Nanobody edits at the surface of an Inhella thioredoxin family protein

The target was a thioredoxin family protein from Inhella, or possibly one domain of it, and the binder was a nanobody (VHH) of 113 residues. Residues are numbered sequentially along each chain, not by an antibody scheme. Every structure and binding outcome here is a prediction, with no experiment behind it.

Target sequence: MNPETPLDLYCLCAAWCGTCRGYEQVLQAVAAQRPGVRIHWVDIEDQAERVGDVDVETFPTLLLAEAKVIRFFGPVLPHEASVLQLLDRAHDWLVTDPEATHLLTRLRAAD

Starting nanobody: QVQLQESGGGLVQAGGSLRLSCAASGNPSILRLMGWYRQAPGKEREFVAAIASSGITYYADSVKGRFTISRDNAKNTVYLQMNSLKPEDTAVYYCASGYRRYWGQGTQVTVSS

Here is the predicted structure of the unmutated complex.
Amino acid sequence: MNPETPLDLYCLCAAWCGTCRGYEQVLQAVAAQRPGVRIHWVDIEDQAERVGDVDVETFPTLLLAEAKVIRFFGPVLPHEASVLQLLDRAHDWLVTDPEATHLLTRLRAAD
Amino acid sequence: QVQLQESGGGLVQAGGSLRLSCAASGNPSILRLMGWYRQAPGKEREFVAAIASSGITYYADSVKGRFTISRDNAKNTVYLQMNSLKPEDTAVYYCASGYRRYWGQGTQVTVSS
Repeated sequence: MNPETPLDLYCLCAAWCGTCRGYEQVLQAVAAQRPGVRIHWVDIEDQAERVGDVDVETFPTLLLAEAKVIRFFGPVLPHEASVLQLLDRAHDWLVTDPEATHLLTRLRAAD
Repeated sequence: QVQLQESGGGLVQAGGSLRLSCAASGNPSILRLMGWYRQAPGKEREFVAAIASSGITYYADSVKGRFTISRDNAKNTVYLQMNSLKPEDTAVYYCASGYRRYWGQGTQVTVSS
């Protein structure tokens, strides 16, 4: 892991999903323990144009990016330990799915 | 393009039932997560229920136990079974797709006391 390259963690959630309530607090606690991680909360309905036609039906769903490289894209159990483990193993993963790549592009264009 | 067509609305007495249908057509990728929303006069549009293509369902607290969302993927149709209706359920009900990017025209549900 290059310590000078930040990790961007995008969380796709919906306000009406029960597991999403309180999850932002979980992610903030994670960020406090991993200073090189930037948290981006994305409400799939309020920010629907950013999300686009991506195939996300389960929430929360995380997209973890290191620069232009996608390290993870998928649902994650809403526990602090699960997210910390994901971050610590980020370099073990490479996602090349065009849908994930297009999503990252849209998310960053809006940043 | 996505087209959503609601049907099944009407007038019903409190305690009664209605079944709404939403026939969908267009790009299959935007028909994966579909839902129902409603808007009463003078109020903001609010979430009612959603269903994934896998069958996972989500409900607003105000309708849990009374409403059931379902889908028939072969027909690209989503249903909302509404039981134990209350006057407070009176609203125009909208079918939505694409995380609320695409809407139907709405169908009126009126629950008389």

The site on the target consisted mostly of loops: Trp16 and Cys17, Ile44 and Glu45, and the stretch from Gly52 to Phe59. Helices supplied Ala48, Glu49, Val51 and Glu99. It thus mixed acidic side chains with hydrophobic ones.

In the starting model, the nanobody's CDR1 lay against the target's Asp53, Asp55, Glu57, Trp16 and Phe59, while CDR2 met Trp16, Cys17 and Glu57. CDR3 covered much of the target from Ile44 to Val56. The framework also took part, with Tyr37 at the target's Glu45 and Phe47 at its Trp16. Each variant was made from the running best and compared with it.

1. As for S53R, in CDR2, the binder was predicted to end up binding far better. Ser53 had hydrogen-bonded to the target's Glu57 through its side chain and its backbone. Arginine kept only the backbone bond, but the binder's neighboring Ser54 began bonding to Glu57 and its Tyr58 reached the target's Phe59. Some CDR1 contacts lapsed, including the salt bridge from Arg32 to the target's Asp55. A positive charge probably suited this acidic stretch, although Arg53 formed no salt bridge in this model. S53R was carried forward.

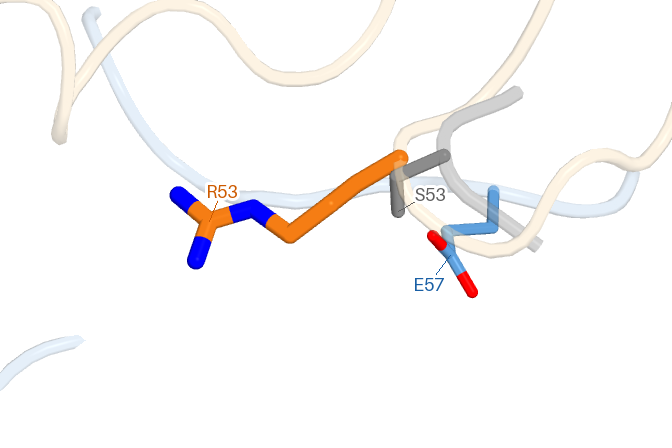
S53R beside the target's Glu57, with the old side chain in gray, the new one in orange and target residues in blue. The close-ups each come from a single predicted structure, whose polar contacts are dashed; a bond that most other predictions lack is treated as absent in the text.

2. What the L33N variant did to predicted binding, relative to the running best, was reduce it sharply. Leu33, in CDR1, had rested against the target's Trp16. Asparagine exchanged that contact for a hydrogen bond to the backbone of the target's Val56, while the binder's Tyr99 lost its hold on the target's Ala48, Val51 and Val54. The new bond apparently could not make up for removing a hydrophobic side chain from an aromatic neighborhood. Leu33 stayed.

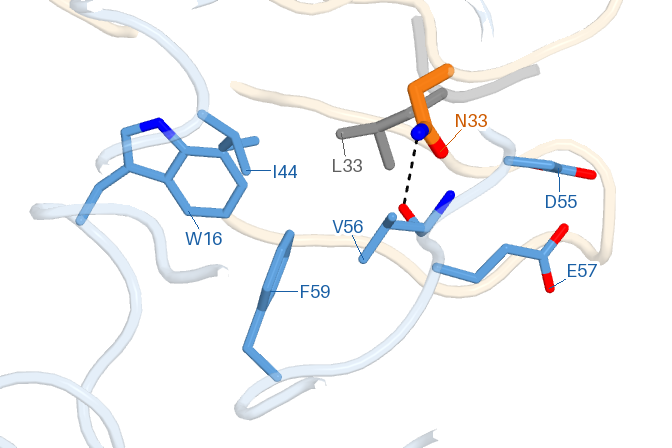
L33N among the target's Trp16, Val56 and Phe59.

3. The Y99F variant's computed affinity for the target decreased. Tyr99, in CDR3, had nestled against the target's Ile44, Ala48 and Val51 and hydrogen-bonded to the backbone of Val54 and Val56. Phenylalanine still touched Ile44 and Val51 but made no such bonds. Since the two side chains differ only by a hydroxyl, that group very likely helped anchor the ring to the target's main chain. The edit was dropped.

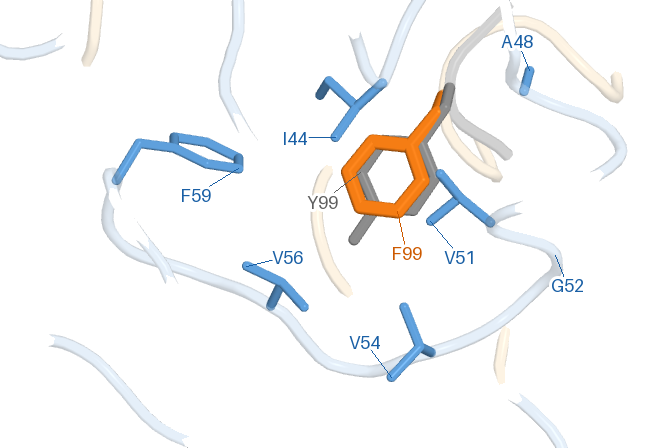
Y99F with the target's Ile44, Val51, Val54 and Val56.

4. For the Y99G variant, modelled binding to the target deteriorated greatly. Glycine only grazed the target's Ile44, Glu45 and Ala48, leaving neither tyrosine's hydrophobic contacts nor its hydrogen bonds. The loss was larger than with phenylalanine, suggesting that the ring contributed in its own right, though glycine may also have loosened the loop. Tyr99 was retained.

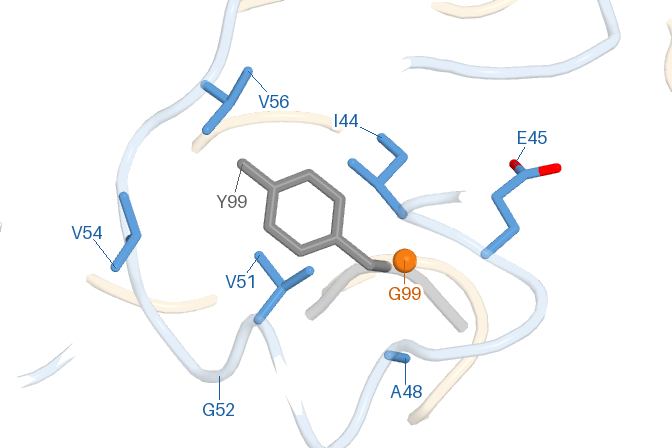
Y99G near the target's Ile44, Glu45 and Ala48.

5. As for A52S, the binder ended up with better predicted binding. Ala52, in CDR2, had simply touched the target's Glu57. Serine preserved that contact and added a hydrogen bond, plausibly because it offers the carboxylate a donor with little extra bulk. Elsewhere, the binder's Leu33, Ile56 and Tyr99 gained contacts with the target's Phe59, Thr58 and Val56, respectively, though Tyr99 left Ala48. The running best now carried A52S/S53R.

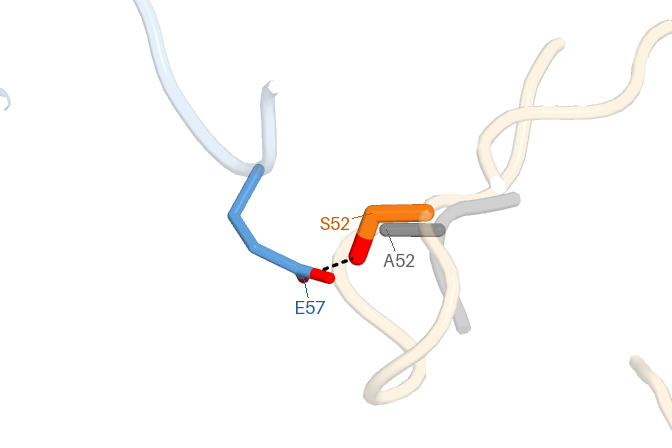
A52S next to the target's Glu57.

6. The effect of Y99L, relative to the running best, was to reduce predicted binding. Leucine touched the target's Trp16, Ile44 and Glu45, but gave up tyrosine's contacts with Val51 and Val56 and its bonds to the backbone of Val54 and Val56. Hydrophobic bulk seemed to serve better than no side chain at all, yet could not replace a ring with a polar tip. The edit was not kept.

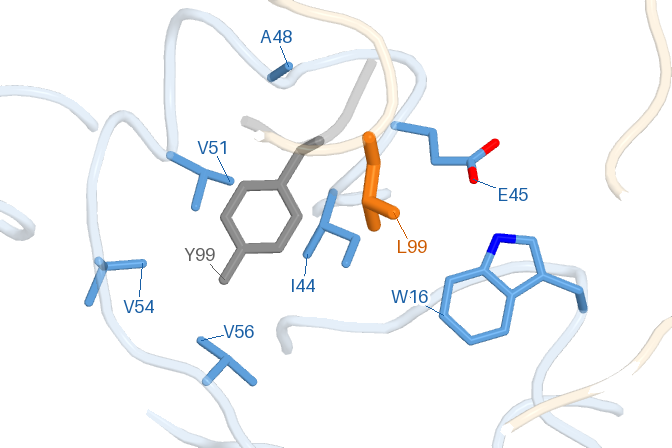
Y99L amid the target's Trp16, Ile44, Glu45, Val51 and Val56.

7. The R101Y variant's predicted affinity for the target fell steeply. Arg101, in CDR3, had lain along the target's Ala48 and Gly52, hydrogen-bonding to the Gly52 backbone and forming a salt bridge with Asp53. Tyrosine touched only the target's Glu49, and some CDR1 and CDR2 contacts disappeared too. A neutral, rigid ring was probably a poor match for a spot that had accommodated a long, flexible cation. Arg101 remained.

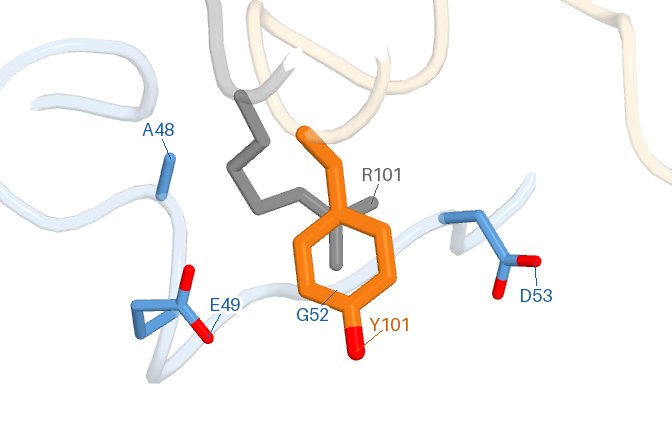
R101Y alongside the target's Ala48, Glu49, Gly52 and Asp53.

8. For the R101Q variant, binding to the target was expected to deteriorate greatly. Glutamine kept the contact with the target's Ala48 but engaged neither Gly52 nor Asp53. It is flexible and can donate hydrogen bonds, so those properties alone did not appear to suffice. What it lacked was arginine's reach and charge, and the variant was set aside.

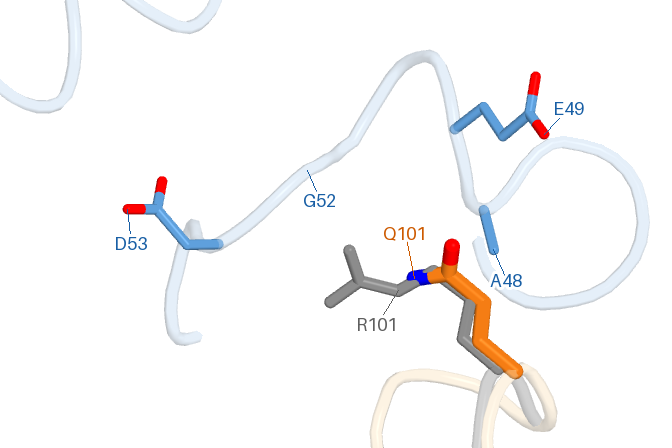
R101Q facing the target's Ala48, Gly52 and Asp53.

9. As for R53F, the binder was predicted to end up binding far worse. In the model of the running best, Arg53 now formed salt bridges with the target's Asp55 and Glu57, besides its backbone bond to Glu57. Phenylalanine lost all of this and merely brushed Glu57. Taken with the earlier gain over serine, this suggested that arginine helped through its charge more than its size. Arg53 was kept.

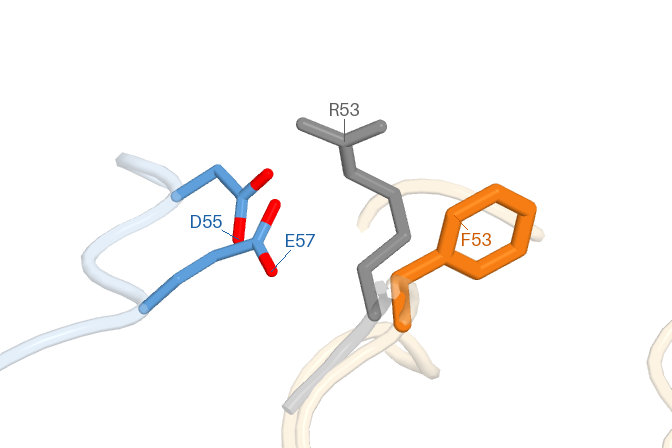
R53F by the target's Asp55 and Glu57.

10. What the R101H variant did to computed binding was weaken it severely. Histidine lay against the target's Ala48 and Glu49, without arginine's bond to Gly52 or its salt bridge to Asp53. Being shorter and mostly uncharged at neutral pH, it probably fell short for much the same reason as glutamine. The running best was unchanged.

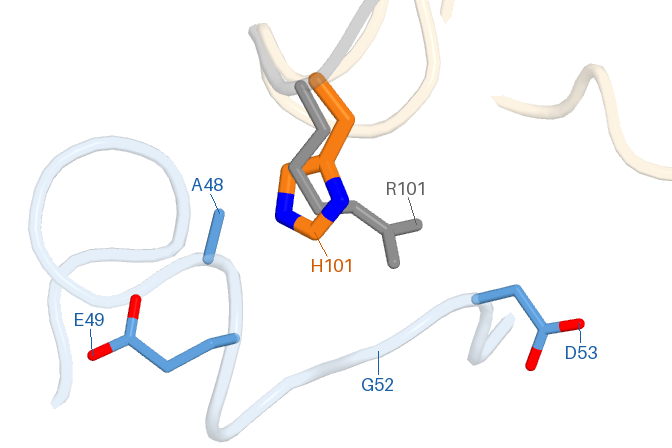
R101H with the target's Ala48, Glu49, Gly52 and Asp53.

11. The A50Q variant's modelled affinity for the target dropped sharply. Ala50, in CDR2, had sat against the target's Trp16. Glutamine kept that contact and added a hydrogen bond to the target's Glu45, but the binder's Arg53 lost its backbone bond to Glu57 and its Tyr99 lost contact with Val56. The longer side chain may have crowded Trp16 and shifted the fit, at a cost exceeding the value of the new bond. Ala50 stayed.

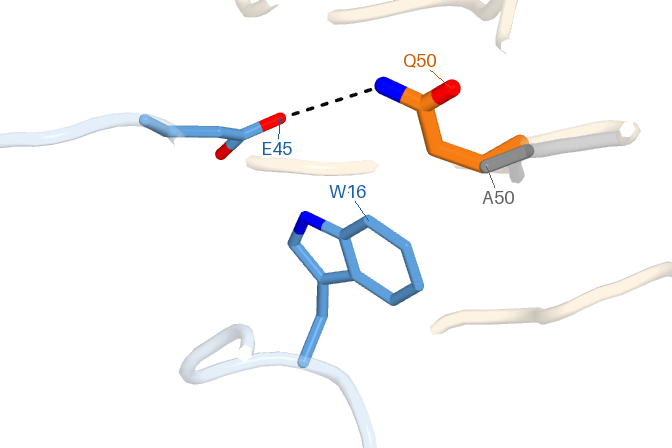
A50Q near the target's Trp16 and Glu45.

12. For the S52D variant, predicted binding to the target deteriorated badly. The complex could not be modelled reliably, so the new contacts were unknown. The binder's Ser52 had donated a hydrogen bond to the target's Glu57, and aspartate would presumably replace that donor with a repelling negative charge. The edit was discarded.

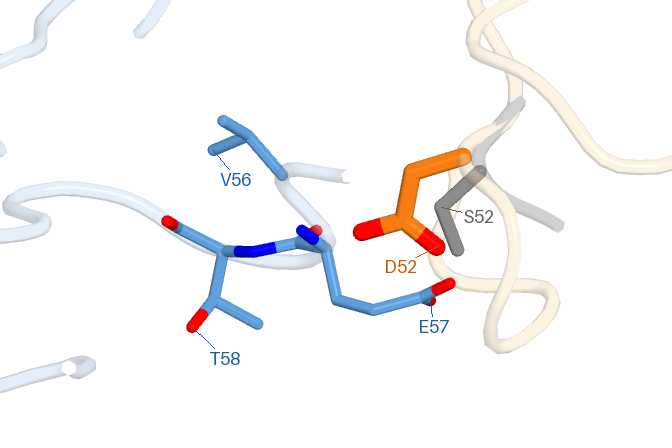
S52D laid onto the earlier design's pose, with the target's Val56, Glu57 and Thr58.

13. As for I56A, the binder ended up with weaker predicted binding. Ile56, in CDR2, had leaned on the target's Thr58, whereas alanine only skimmed Glu57. The binder's Arg53 also lost its backbone bond to Glu57. The larger, branched side chain may have helped seat CDR2 against this loop, and it was retained.

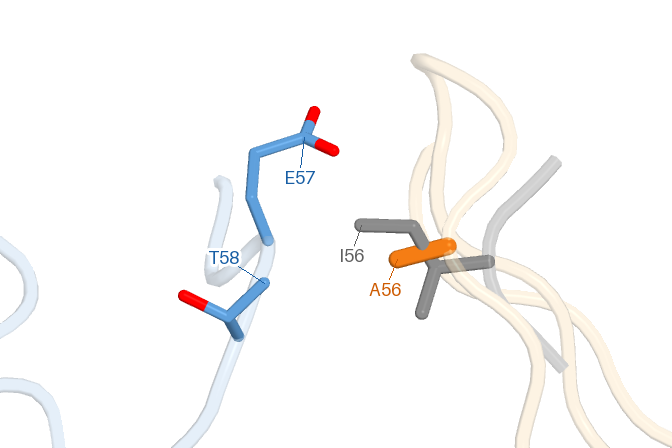
I56A beside the target's Glu57 and Thr58.

14. What the R100T variant did to predicted binding, relative to the running best, was improve it. Arg100, in CDR3, had formed salt bridges with the target's Glu45 and Asp46. Threonine gave these up, stayed against Glu45 and hydrogen-bonded to its backbone. The binder's Tyr37 also settled against Glu45, while its Ile56 left the target's Thr58. The contacts did not fully explain the gain, but a compact side chain may have fitted more closely, and exposed salt bridges are often worth little. The running best became A52S/S53R/R100T.

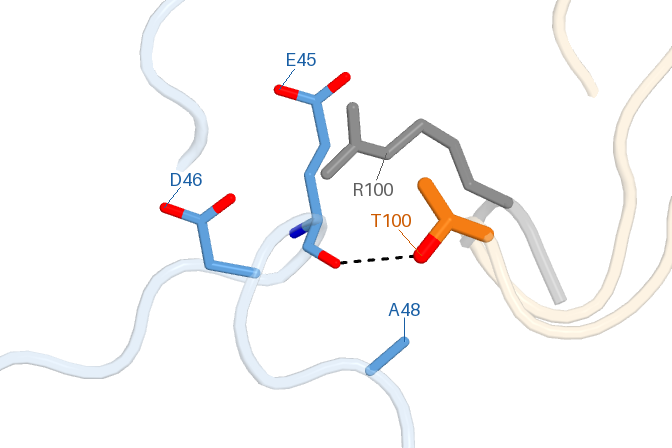
R100T with the target's Glu45, Asp46 and Ala48.

15. The S52Y variant's computed affinity for the target decreased greatly. No trustworthy arrangement of the complex emerged, leaving the cause uncertain. Tyrosine has a hydroxyl, as serine does, but carries it on a large ring that probably could not fit where the binder's Ser52 met the target's Glu57. Serine was kept.

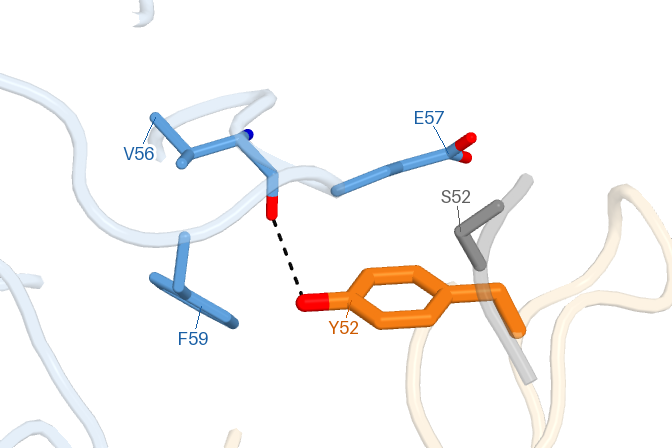
S52Y in the vicinity of the target's Val56, Glu57 and Phe59.

16. For the L33W variant, binding to the target was predicted to deteriorate. Leu33 had been touching the target's Phe59. Tryptophan touched Trp16 as well and hydrogen-bonded to the Val56 backbone. However, the binder's Arg53 and Tyr58 lost their bonds with the target's Glu57, and its Arg32 lost contact with Asp53. The bulky ring seemed to win contacts at its neighbors' expense, and the edit was dropped.

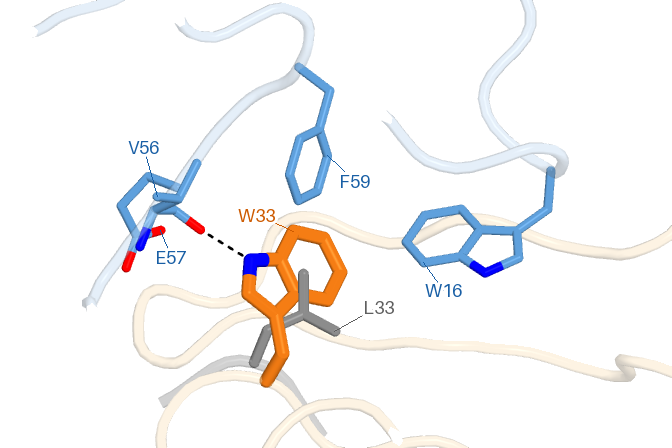
L33W among the target's Trp16, Val56, Glu57 and Phe59.

17. As for Y99H, the binder was predicted to end up binding far worse. Histidine touched the target's Ile44, Val51, Val54 and Val56, but hydrogen-bonded to the backbone of Gly52 instead of Val54 and Val56. The binder's Arg101 gained a salt bridge to the target's Glu49, while its Arg32, Leu33 and Thr100 lost interactions. A smaller, more polar ring probably supplied neither tyrosine's reach nor the hydrophobic character that phenylalanine and leucine had preserved. Tyr99 stayed.

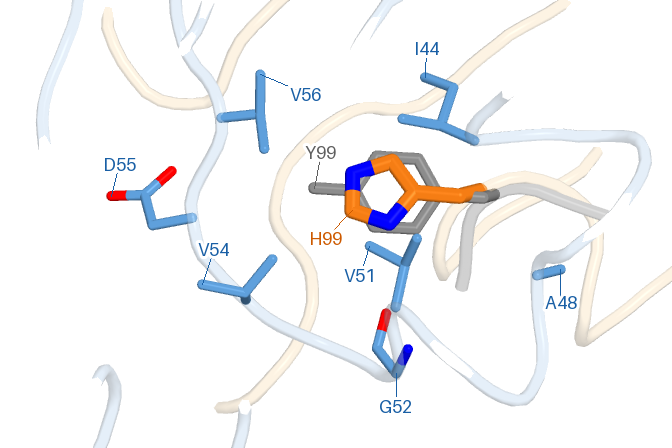
Y99H with the target's Ile44, Val51, Gly52, Val54 and Val56.

The best design overall was A52S/S53R/R100T. Its interface was modelled with confidence, and it was predicted to bind far better than the starting nanobody.

Final nanobody: QVQLQESGGGLVQAGGSLRLSCAASGNPSILRLMGWYRQAPGKEREFVAAISRSGITYYADSVKGRFTISRDNAKNTVYLQMNSLKPEDTAVYYCASGYTRYWGQGTQVTVSS

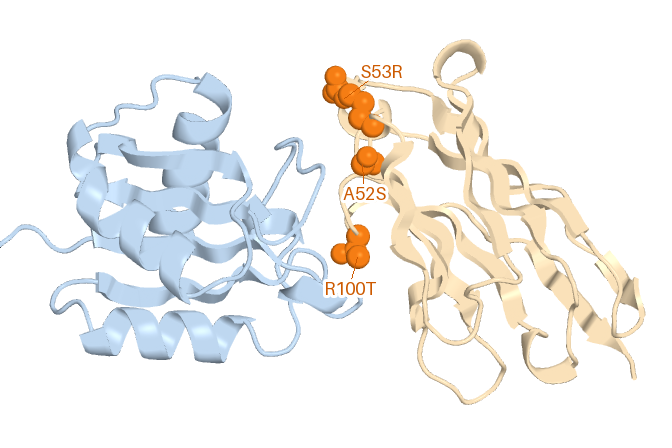
The whole final complex, with the target in pale blue, the binder in pale orange and the side chains that differ from the start as orange spheres.

Against this target, the predictions favored tyrosine at binder position 99, with its ring against the target's Ile44, Val51 and Val56 and its hydroxyl bonded to the loop backbone. They favored arginine at binder positions 53 and 101, facing the target's Asp55 and Glu57 and its Gly52 and Asp53, respectively. Positive charge was not preferred everywhere, since threonine did better at binder position 100, beside the target's Glu45. Binder position 52 called for a small hydrogen-bond donor next to the target's Glu57. The remaining preferences in the binder were hydrophobic: leucine at 33 and alanine at 50, near the target's aromatic residues, and isoleucine at 56.

The predictions disfavored an acidic or bulky side chain at binder position 52, neutral replacements for Arg53 or Arg101, and every substitute tried for Tyr99. They also argued against adding a hydrogen bond at binder position 33 or 50 when it came at the cost of the surrounding fit.